# Walking through side-chain swaps in a nanobody against an oxidoreductase

The target is an oxidoreductase from Alphaproteobacteria.

Target sequence: MTVIVTDTGFAPDDWTEGFVALGAANDAEALDVPSDADPNQIPICDGLHMVRIDFPSSADGRGFTIARALRLRGYTGRLRARGHVLADQYAMARRCGFDEVEIDASLAKRQPAEQWQFRANWQAHDYQNRLRGAATG

Starting nanobody, numbered sequentially along the chain: ELQLVESGGGLVQAGGSLTVSCAASGDISSADFVGWSRQAPGKERELVAEIIPGGYLVYADTVKGRFTISRDNAKNTLYLQMNSLKPEDTAMYYCAAENLSPGGSYKHWGQGTQVTVSG

Structure prediction before any mutation:
């Protein structure tokens, strides 16, 4: 079972169009991107609506770099992190530009939706940032 | 409160090099994201380079290969080394820092340092 994580919890995968490996076609609607891809070599064209970036281990943060670079290049479509992403990395994924995280059933069982939702709402738990923002802004 | 002060801007010939610096009043190593943005007259501010958690470096396409961001935590200073400068790089350069926030943006900004590239 594959689970999609968003700010509101777990959902089934609603993407039915499939994925094409980076470099296999020049008009793909959705791309699978490995963690060692050069962000500048990823095509951003009008027909690209989904990019899925692989995380082969939770210690491999190159996918965050790719996501951030795509957003800086103007990509506005869906952006998904797939694989070994932990709940405590969820805020990082969102900040770097990911809309969602795709995990397998074993990871979803070990880290239920409440842990991911806690990370989605971490601003409510950061009293220093809230106090500084209210005082200065 | 983190305060950021940029320095090192100036007039430089096209093709030349310049390093701008950002001194922090607080511990810059505690910031999750640090980076440089620039704003040319009449344009929106654009991110140029940043260091994200884990020490990964991200660059805008327009500067990749020419600019290098680095951080010296002992000196509490962020740097942007700019090589092969072009007139299009003329802008006010701002450093910024932020602690992690989902969907967030940079919260702490410096006053900026002007870089002008002639020729």
């Amino acid at each position: 079972m594959t689970v999609i994580v968003t700010d509101t919890g777990f959902a089934p995968d609603d993407w039915t169009e499939g994925f094409v490996a980076l470099g296999a076609a020049n008009d793909a609607e959705a791309l699978d991107v490995p963690s060692d891809a050069d962000p500048n070599q990823i095509p951003i064209c009008d027909g690209l609506h989904m990019v899925r970036i692989d995380f082969p281990s939770s210690a491999d943060g190159r996918g965050f770099t790719i996501a951030r670079a795509l957003r800086l290049r103007g990509y506005t479509g869906r952006l998904r992190a797939r694989g070994h992403v932990l709940a405590d990395q969820y805020a990082m994924a969102r900040r770097c530009g990911f809309d969602e995280v795709e995990i397998d059933a074993s990871l979803a069982k070990r880290q239920p939706a409440e842990q991911w939702q806690f990370r989605a709402n971490w601003q409510a738990h950061d009293y220093q940032n809230r106090l500084r923002g209210a005082a200065t802004g | 409160e983190l305060q950021l002060v940029e320095s090192g801007g100036g007039l430089v010939q096209a093709g030349g090099s310049l390093t701008v610096s950002c001194a922090a009043s607080g511990d810059i190593s505690s910031a999750d994201f640090v980076g440089w943005s620039r704003q040319a007259p009449g344009k929106e501010r654009e991110l140029v380079a940043e260091i994200i958690p884990g020490g990964y470096l991200v660059y805008a396409d327009t500067v990749k290969g020419r600019f290098t961001i680095s951080r010296d935590n002992a000196k509490n200073t962020l740097y942007l080394q700019m090589n092969s400068l072009k007139p299009e790089d003329t802008a006010m350069y701002y450093c910024a820092a932020e602690n992690l926030s989902p969907g967030g943006s940079y919260k702490h900004w410096g006053q900026g340092t002007q870089v002008t590239v002639s020729g």

Every structure and binding outcome here is computed rather than measured.

## Step 1: Y106T

Following Y106T in CDR3, the complex is predicted to be about equally stable. The tyrosine only grazes target R95, and threonine finds no lasting partner. The binder shifts, its E50 gaining a salt bridge to target R95 while its Y56 loses a hydrogen bond to target G61. Such trades may cancel, and the starting design remains the baseline.

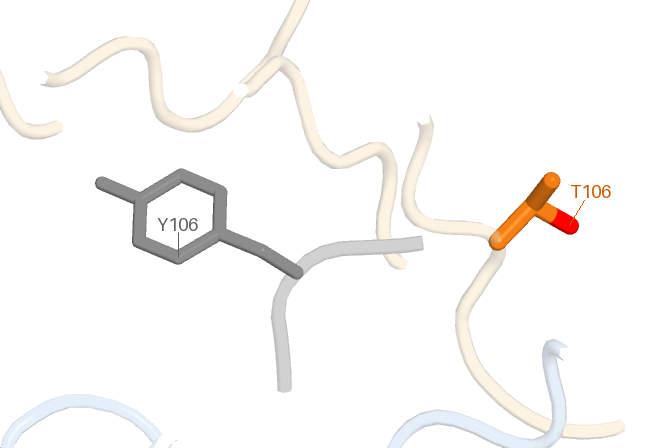
Y106T, with the old side chain gray and the new one orange; target residues, blue in these close-ups, are too distant to appear here. Each close-up shows one of several predicted models, with close polar atoms joined by dashes; some don't hold up in repeat predictions, and the text doesn't count them.

## Step 2: Y56F

The swap under evaluation is Y56F in CDR2, and the result is a far looser predicted binder than the baseline. Tyrosine lies against target G61 and R62 and hydrogen-bonds to the G61 backbone. Phenylalanine lacks only the hydroxyl, but the variant cannot be placed reliably, so the cause remains uncertain. The swap is dropped.

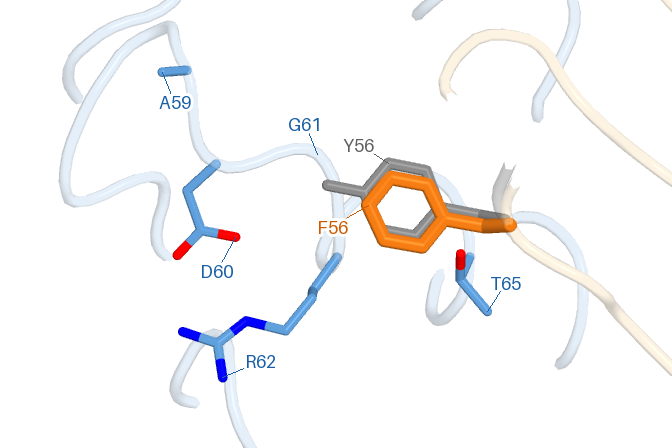
Y56F, overlaid on the baseline pose beside target A59, D60, G61, R62 and T65.

## Step 3: N99S

If the binder is given N99S in CDR3, it is expected to bind much as before. Asparagine has no steady partner, whereas serine hydrogen-bonds to target R68. As the pose adjusts, binder D32 replaces binder E98 in a salt bridge with target R95. The interface seems rearranged without net benefit, and the baseline stands.

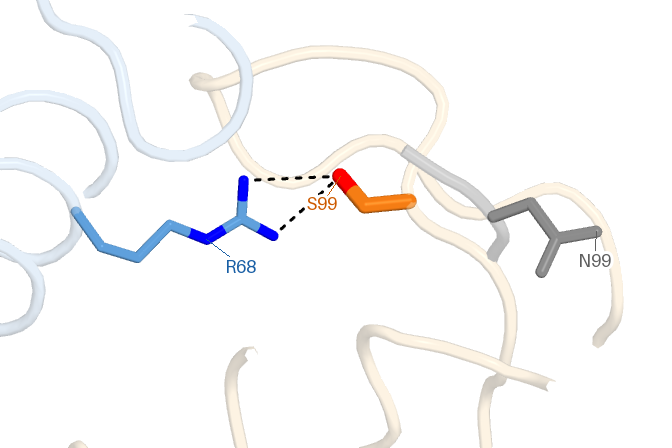
N99S beside target R68.

## Step 4: S101M

Relative to the baseline, S101M in CDR3 leaves the modelled association about the same. Serine brushes target R95 and W122, while methionine holds on to neither. The binder resettles, its P102 moving from target W122 to F118 and its G103 backbone bonding to target N121. The longer side chain itself appears to add nothing and is not kept.

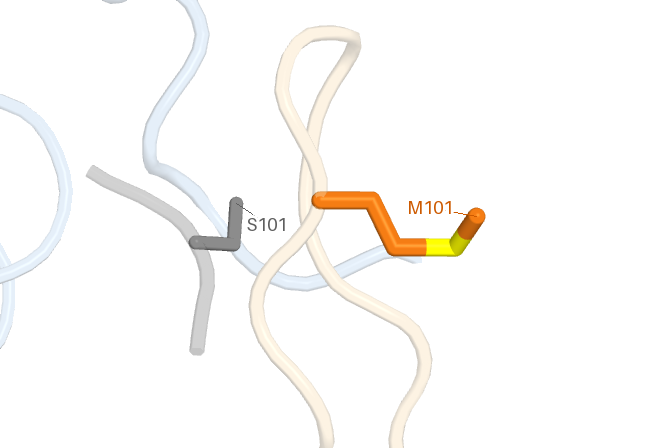
S101M, with no target residue near enough to draw.

## Step 5: L100Y

Under L100Y in CDR3, predicted affinity falls sharply. Leucine nestles against A91, M92 and R95 on a target helix, and the tyrosine variant has no dependable pose. A rigid ring may fit poorly where a compact, branched hydrocarbon sits well. Leucine stays.

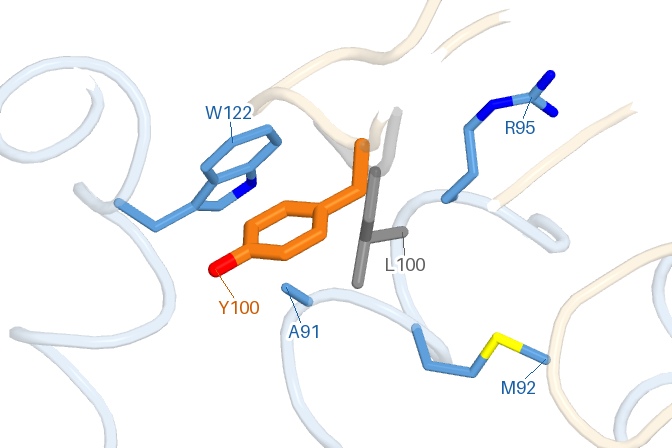
L100Y, overlaid on the baseline pose with target A91, M92, R95 and W122.

## Step 6: L100K

Following L100K, the modelled complex is far less stable, and its geometry is uncertain. Lysine is flexible, but it would bring a positive charge to leucine's place beside target R95 and the nonpolar A91 and M92. Repulsion and the cost of burying a charge are plausible penalties. The swap is discarded.

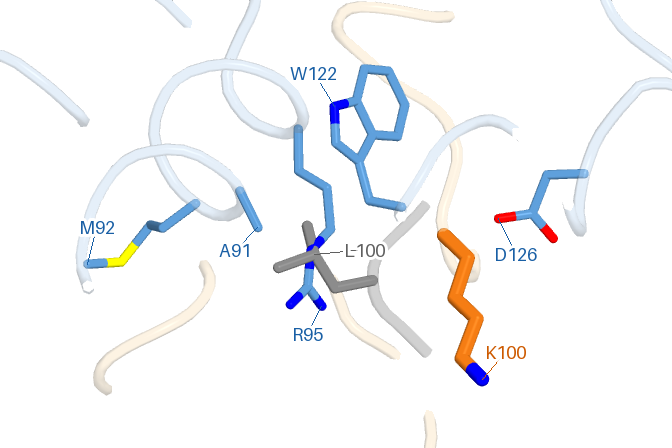
L100K with target A91, M92, R95, W122 and D126.

## Step 7: E50N

Here it is E50N in CDR2 that is tested, and the binder is predicted to be far looser. Glutamate rests against target R68 and forms a salt bridge with it. Asparagine is shorter and neutral, so the lost charge pairing is a likely cause, though no trustworthy pose confirms this. Glutamate is retained.

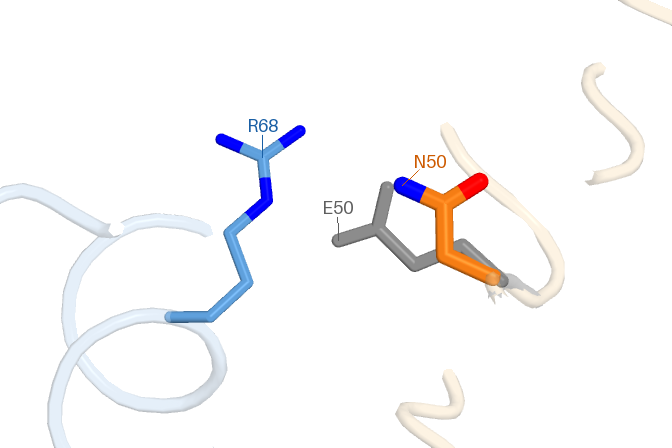
E50N, overlaid on the baseline pose beside target R68.

## Step 8: F33Y

Given F33Y in CDR1, the nanobody is expected to bind worse. Phenylalanine presses against target R95 and C96, while the variant's placement is unresolved. The added hydroxyl may be hard to accommodate, since it needs both room and a hydrogen-bond partner. The baseline is unchanged.

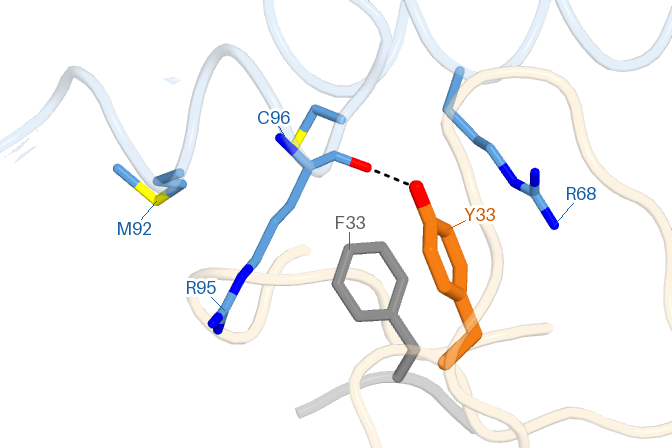
F33Y with target R68, M92, R95 and C96.

## Step 9: L100F

Compared with the baseline, L100F greatly weakens the predicted association, and no clear binding mode emerges. Phenylalanine is nonpolar like leucine, so greasiness alone seems insufficient against target A91, M92 and R95. Together with the tyrosine and lysine results, this suggests that leucine's size and shape matter, and it stays.

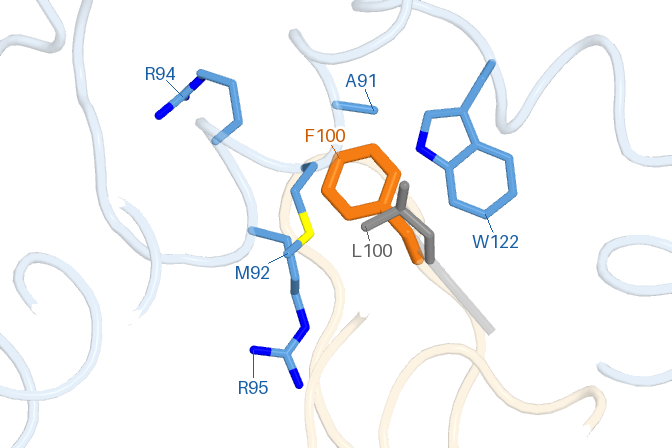
L100F, overlaid on the baseline pose with target A91, M92, R94, R95 and W122.

## Step 10: Y56G

Under Y56G in CDR2, computed affinity rises, and this design becomes the baseline. Glycine gives up tyrosine's hydrogen bond and its packing on target G61 and R62, and only skims target T65. The contacts do not explain the gain, although glycine's backbone freedom might let the loop settle more comfortably. Notice that the hydrogen bond is dispensable, so its loss alone cannot account for Y56F.

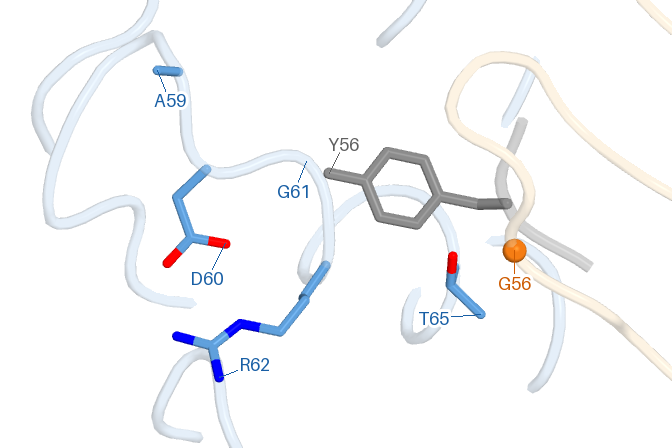
Y56G with target A59, D60, G61, R62 and T65.

## Step 11: I52M

Following I52M in CDR2, the complex is about as stable in the prediction. Isoleucine meets target F64 and T65, and methionine also reaches R68 and C96. The pose moves, bringing both binder E50 and the positively charged binder K107 near target R95. Attraction and repulsion may offset each other, and isoleucine is kept.

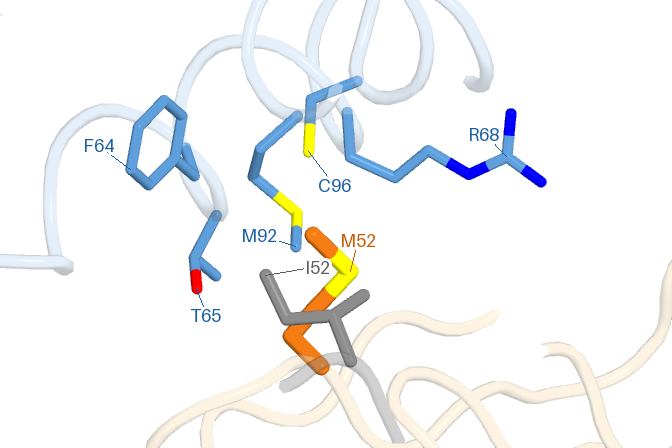
I52M with target F64, T65, R68, M92 and C96.

## Step 12: V58Q

The candidate is V58Q in CDR2, and it yields a much looser binder in the model. Valine sits against R68, A69 and L72 on a target helix, whereas the variant finds no convincing pose. This largely nonpolar patch probably suits a short hydrophobic side chain better than a long polar amide. Valine remains.

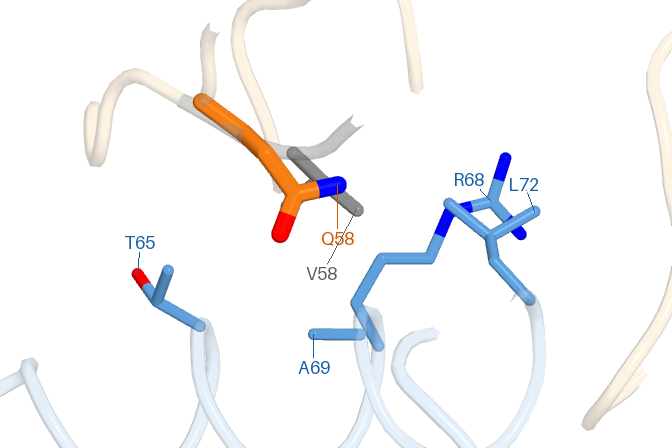
V58Q with target T65, R68, A69 and L72.

## Step 13: S101G

If the binder receives S101G in CDR3, it is predicted to bind worse. In the current baseline, serine leans on target W122, which glycine hardly reaches. The cost may come from reduced packing or, since methionine was tolerated earlier without steady contact, from a floppier loop. The swap is set aside.

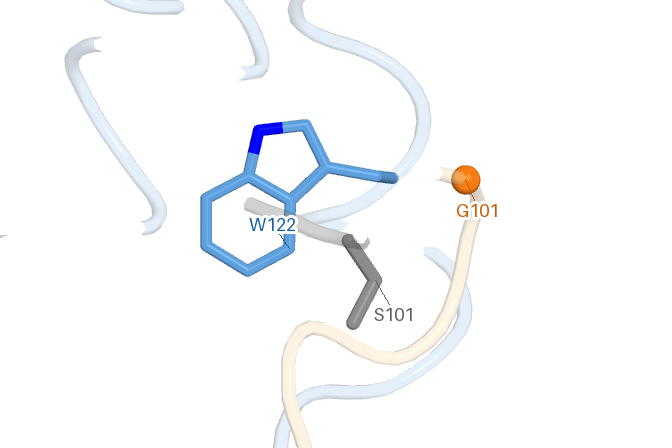
S101G beside target W122.

## Step 14: G54F

Relative to the baseline, G54F in CDR2 strengthens the computed association. Glycine makes no lasting contact, but phenylalanine lies against target A59, G61, F64 and M92, and binder I52 now reaches target R68. The ring probably covers nonpolar surface that was underused. G54F joins Y56G in the baseline.

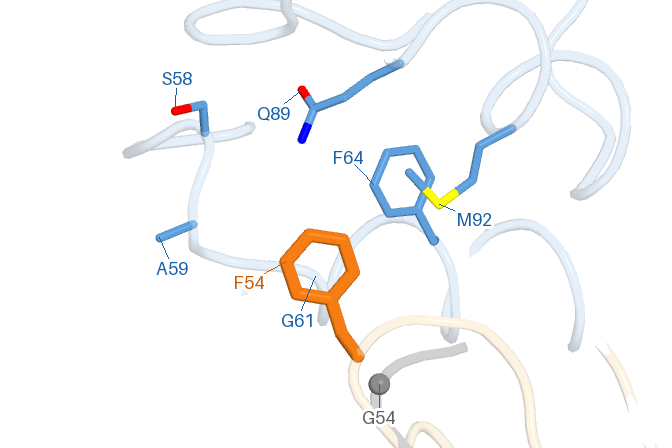
G54F with target S58, A59, G61, F64, Q89 and M92.

## Step 15: Y106T

Under Y106T in CDR3, predicted affinity moves upward, and the swap enters the baseline. Tyrosine's faint contact with target R95 gives way to a faint one with target D126. In the shifted pose, binder E50 gains a salt bridge to target R95, binder V58 reaches target L72, and binder P102 trades target W122 for F118. The binder's G104 backbone loses its hydrogen bond to target R95.

The benefit therefore looks indirect. This swap was neutral in step 1, so its value apparently depends on the altered CDR2.

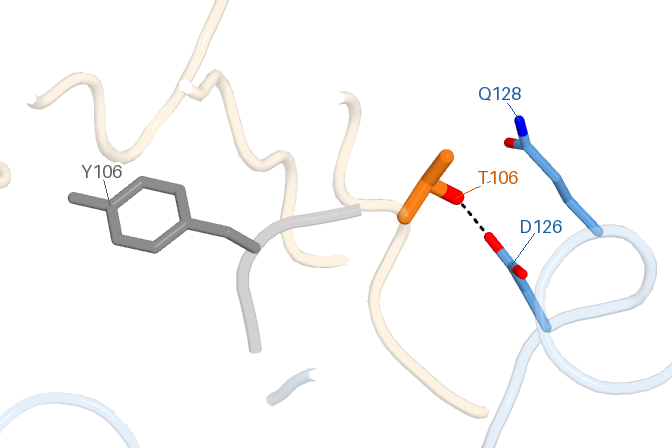
Y106T with target D126 and Q128.

## Step 16: I52Q

Following I52Q in CDR2, the predicted complex is far less stable. Isoleucine contacts target F64, T65 and R68. In a shifted pose, glutamine loses R68 but hydrogen-bonds to both the side chain and backbone of T65. Those bonds may not repay the cost of stripping water from an amide, which fits the earlier tolerance of nonpolar methionine. Isoleucine stays.

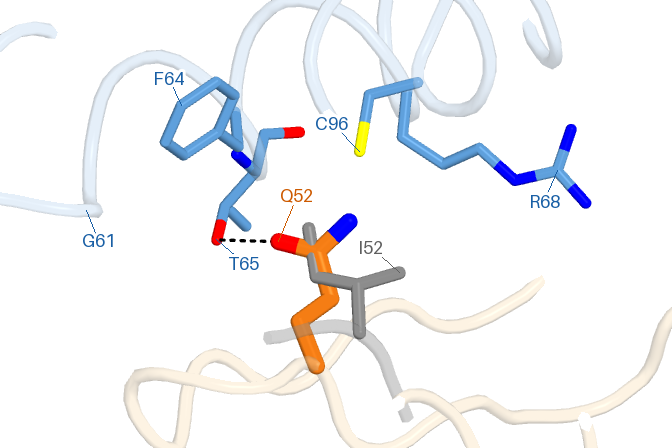
I52Q with target G61, F64, T65, R68 and C96.

## Step 17: T106R

It is T106R in CDR3 that is assessed here, and the binder is predicted to be about as tight as the baseline. Threonine grazes target D126, and arginine merely brushes target H125. No salt bridge to D126 forms, which may be why the charge adds nothing. Threonine is carried forward.

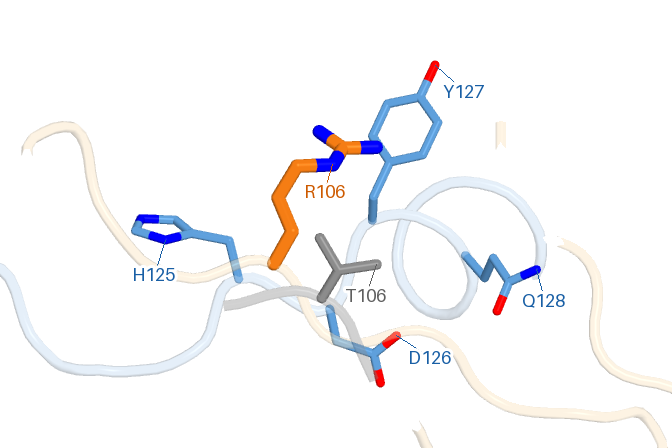
T106R with target H125, D126, Y127 and Q128.

## Step 18: F33Y

If the current baseline is given F33Y in CDR1, it is expected to bind worse. Tyrosine keeps phenylalanine's contact with target R95 but loses C96, and binder L100 parts from target M92. The result matches step 8 and suggests that the hydroxyl disturbs neighbouring packing. Phenylalanine is retained.

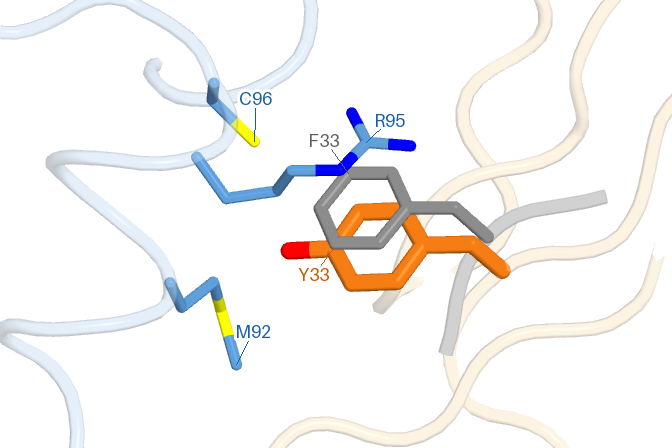
F33Y with target M92, R95 and C96.

## The resulting design and what this target wants

The best design carries G54F, Y56G and Y106T. It is predicted to bind far better than the start, with a confidently modelled interface.

Final sequence: ELQLVESGGGLVQAGGSLTVSCAASGDISSADFVGWSRQAPGKERELVAEIIPFGGLVYADTVKGRFTISRDNAKNTLYLQMNSLKPEDTAMYYCAAENLSPGGSTKHWGQGTQVTVSG

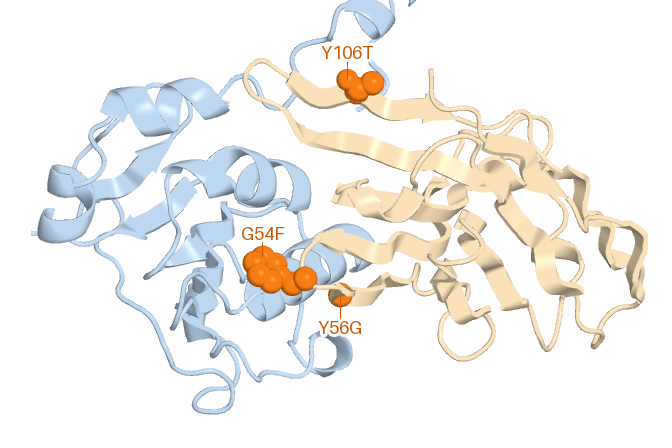
The whole final complex, with the target pale blue, the binder pale orange and the side chains changed from the start as orange spheres.

The predictions favor well-fitted nonpolar side chains against the target's helices. Binder F33 covers target R95 and C96, binder L100 fits against target A91 and M92, and binder F54 spans target A59, G61, F64 and M92. Binder I52 and V58 supply aliphatic packing along the target's F64 to L72 stretch.

They also favor acidic partners for the target's arginines. Binder E50 pairs with target R68 and R95, and binder E98, never swapped, also pairs with R95. On the binder's periphery, the preferred residues are glycine at 56, serine over glycine at 101, and threonine at 106, where arginine does about as well.

The swaps to avoid, by these predictions, are glutamine at binder positions 52 or 58, asparagine at 50, tyrosine at 33, phenylalanine at 56, and an aromatic ring or lysine at 100. Extra contacts alone do not ensure better predicted binding, and a neutral swap can be worth revisiting once the baseline has changed.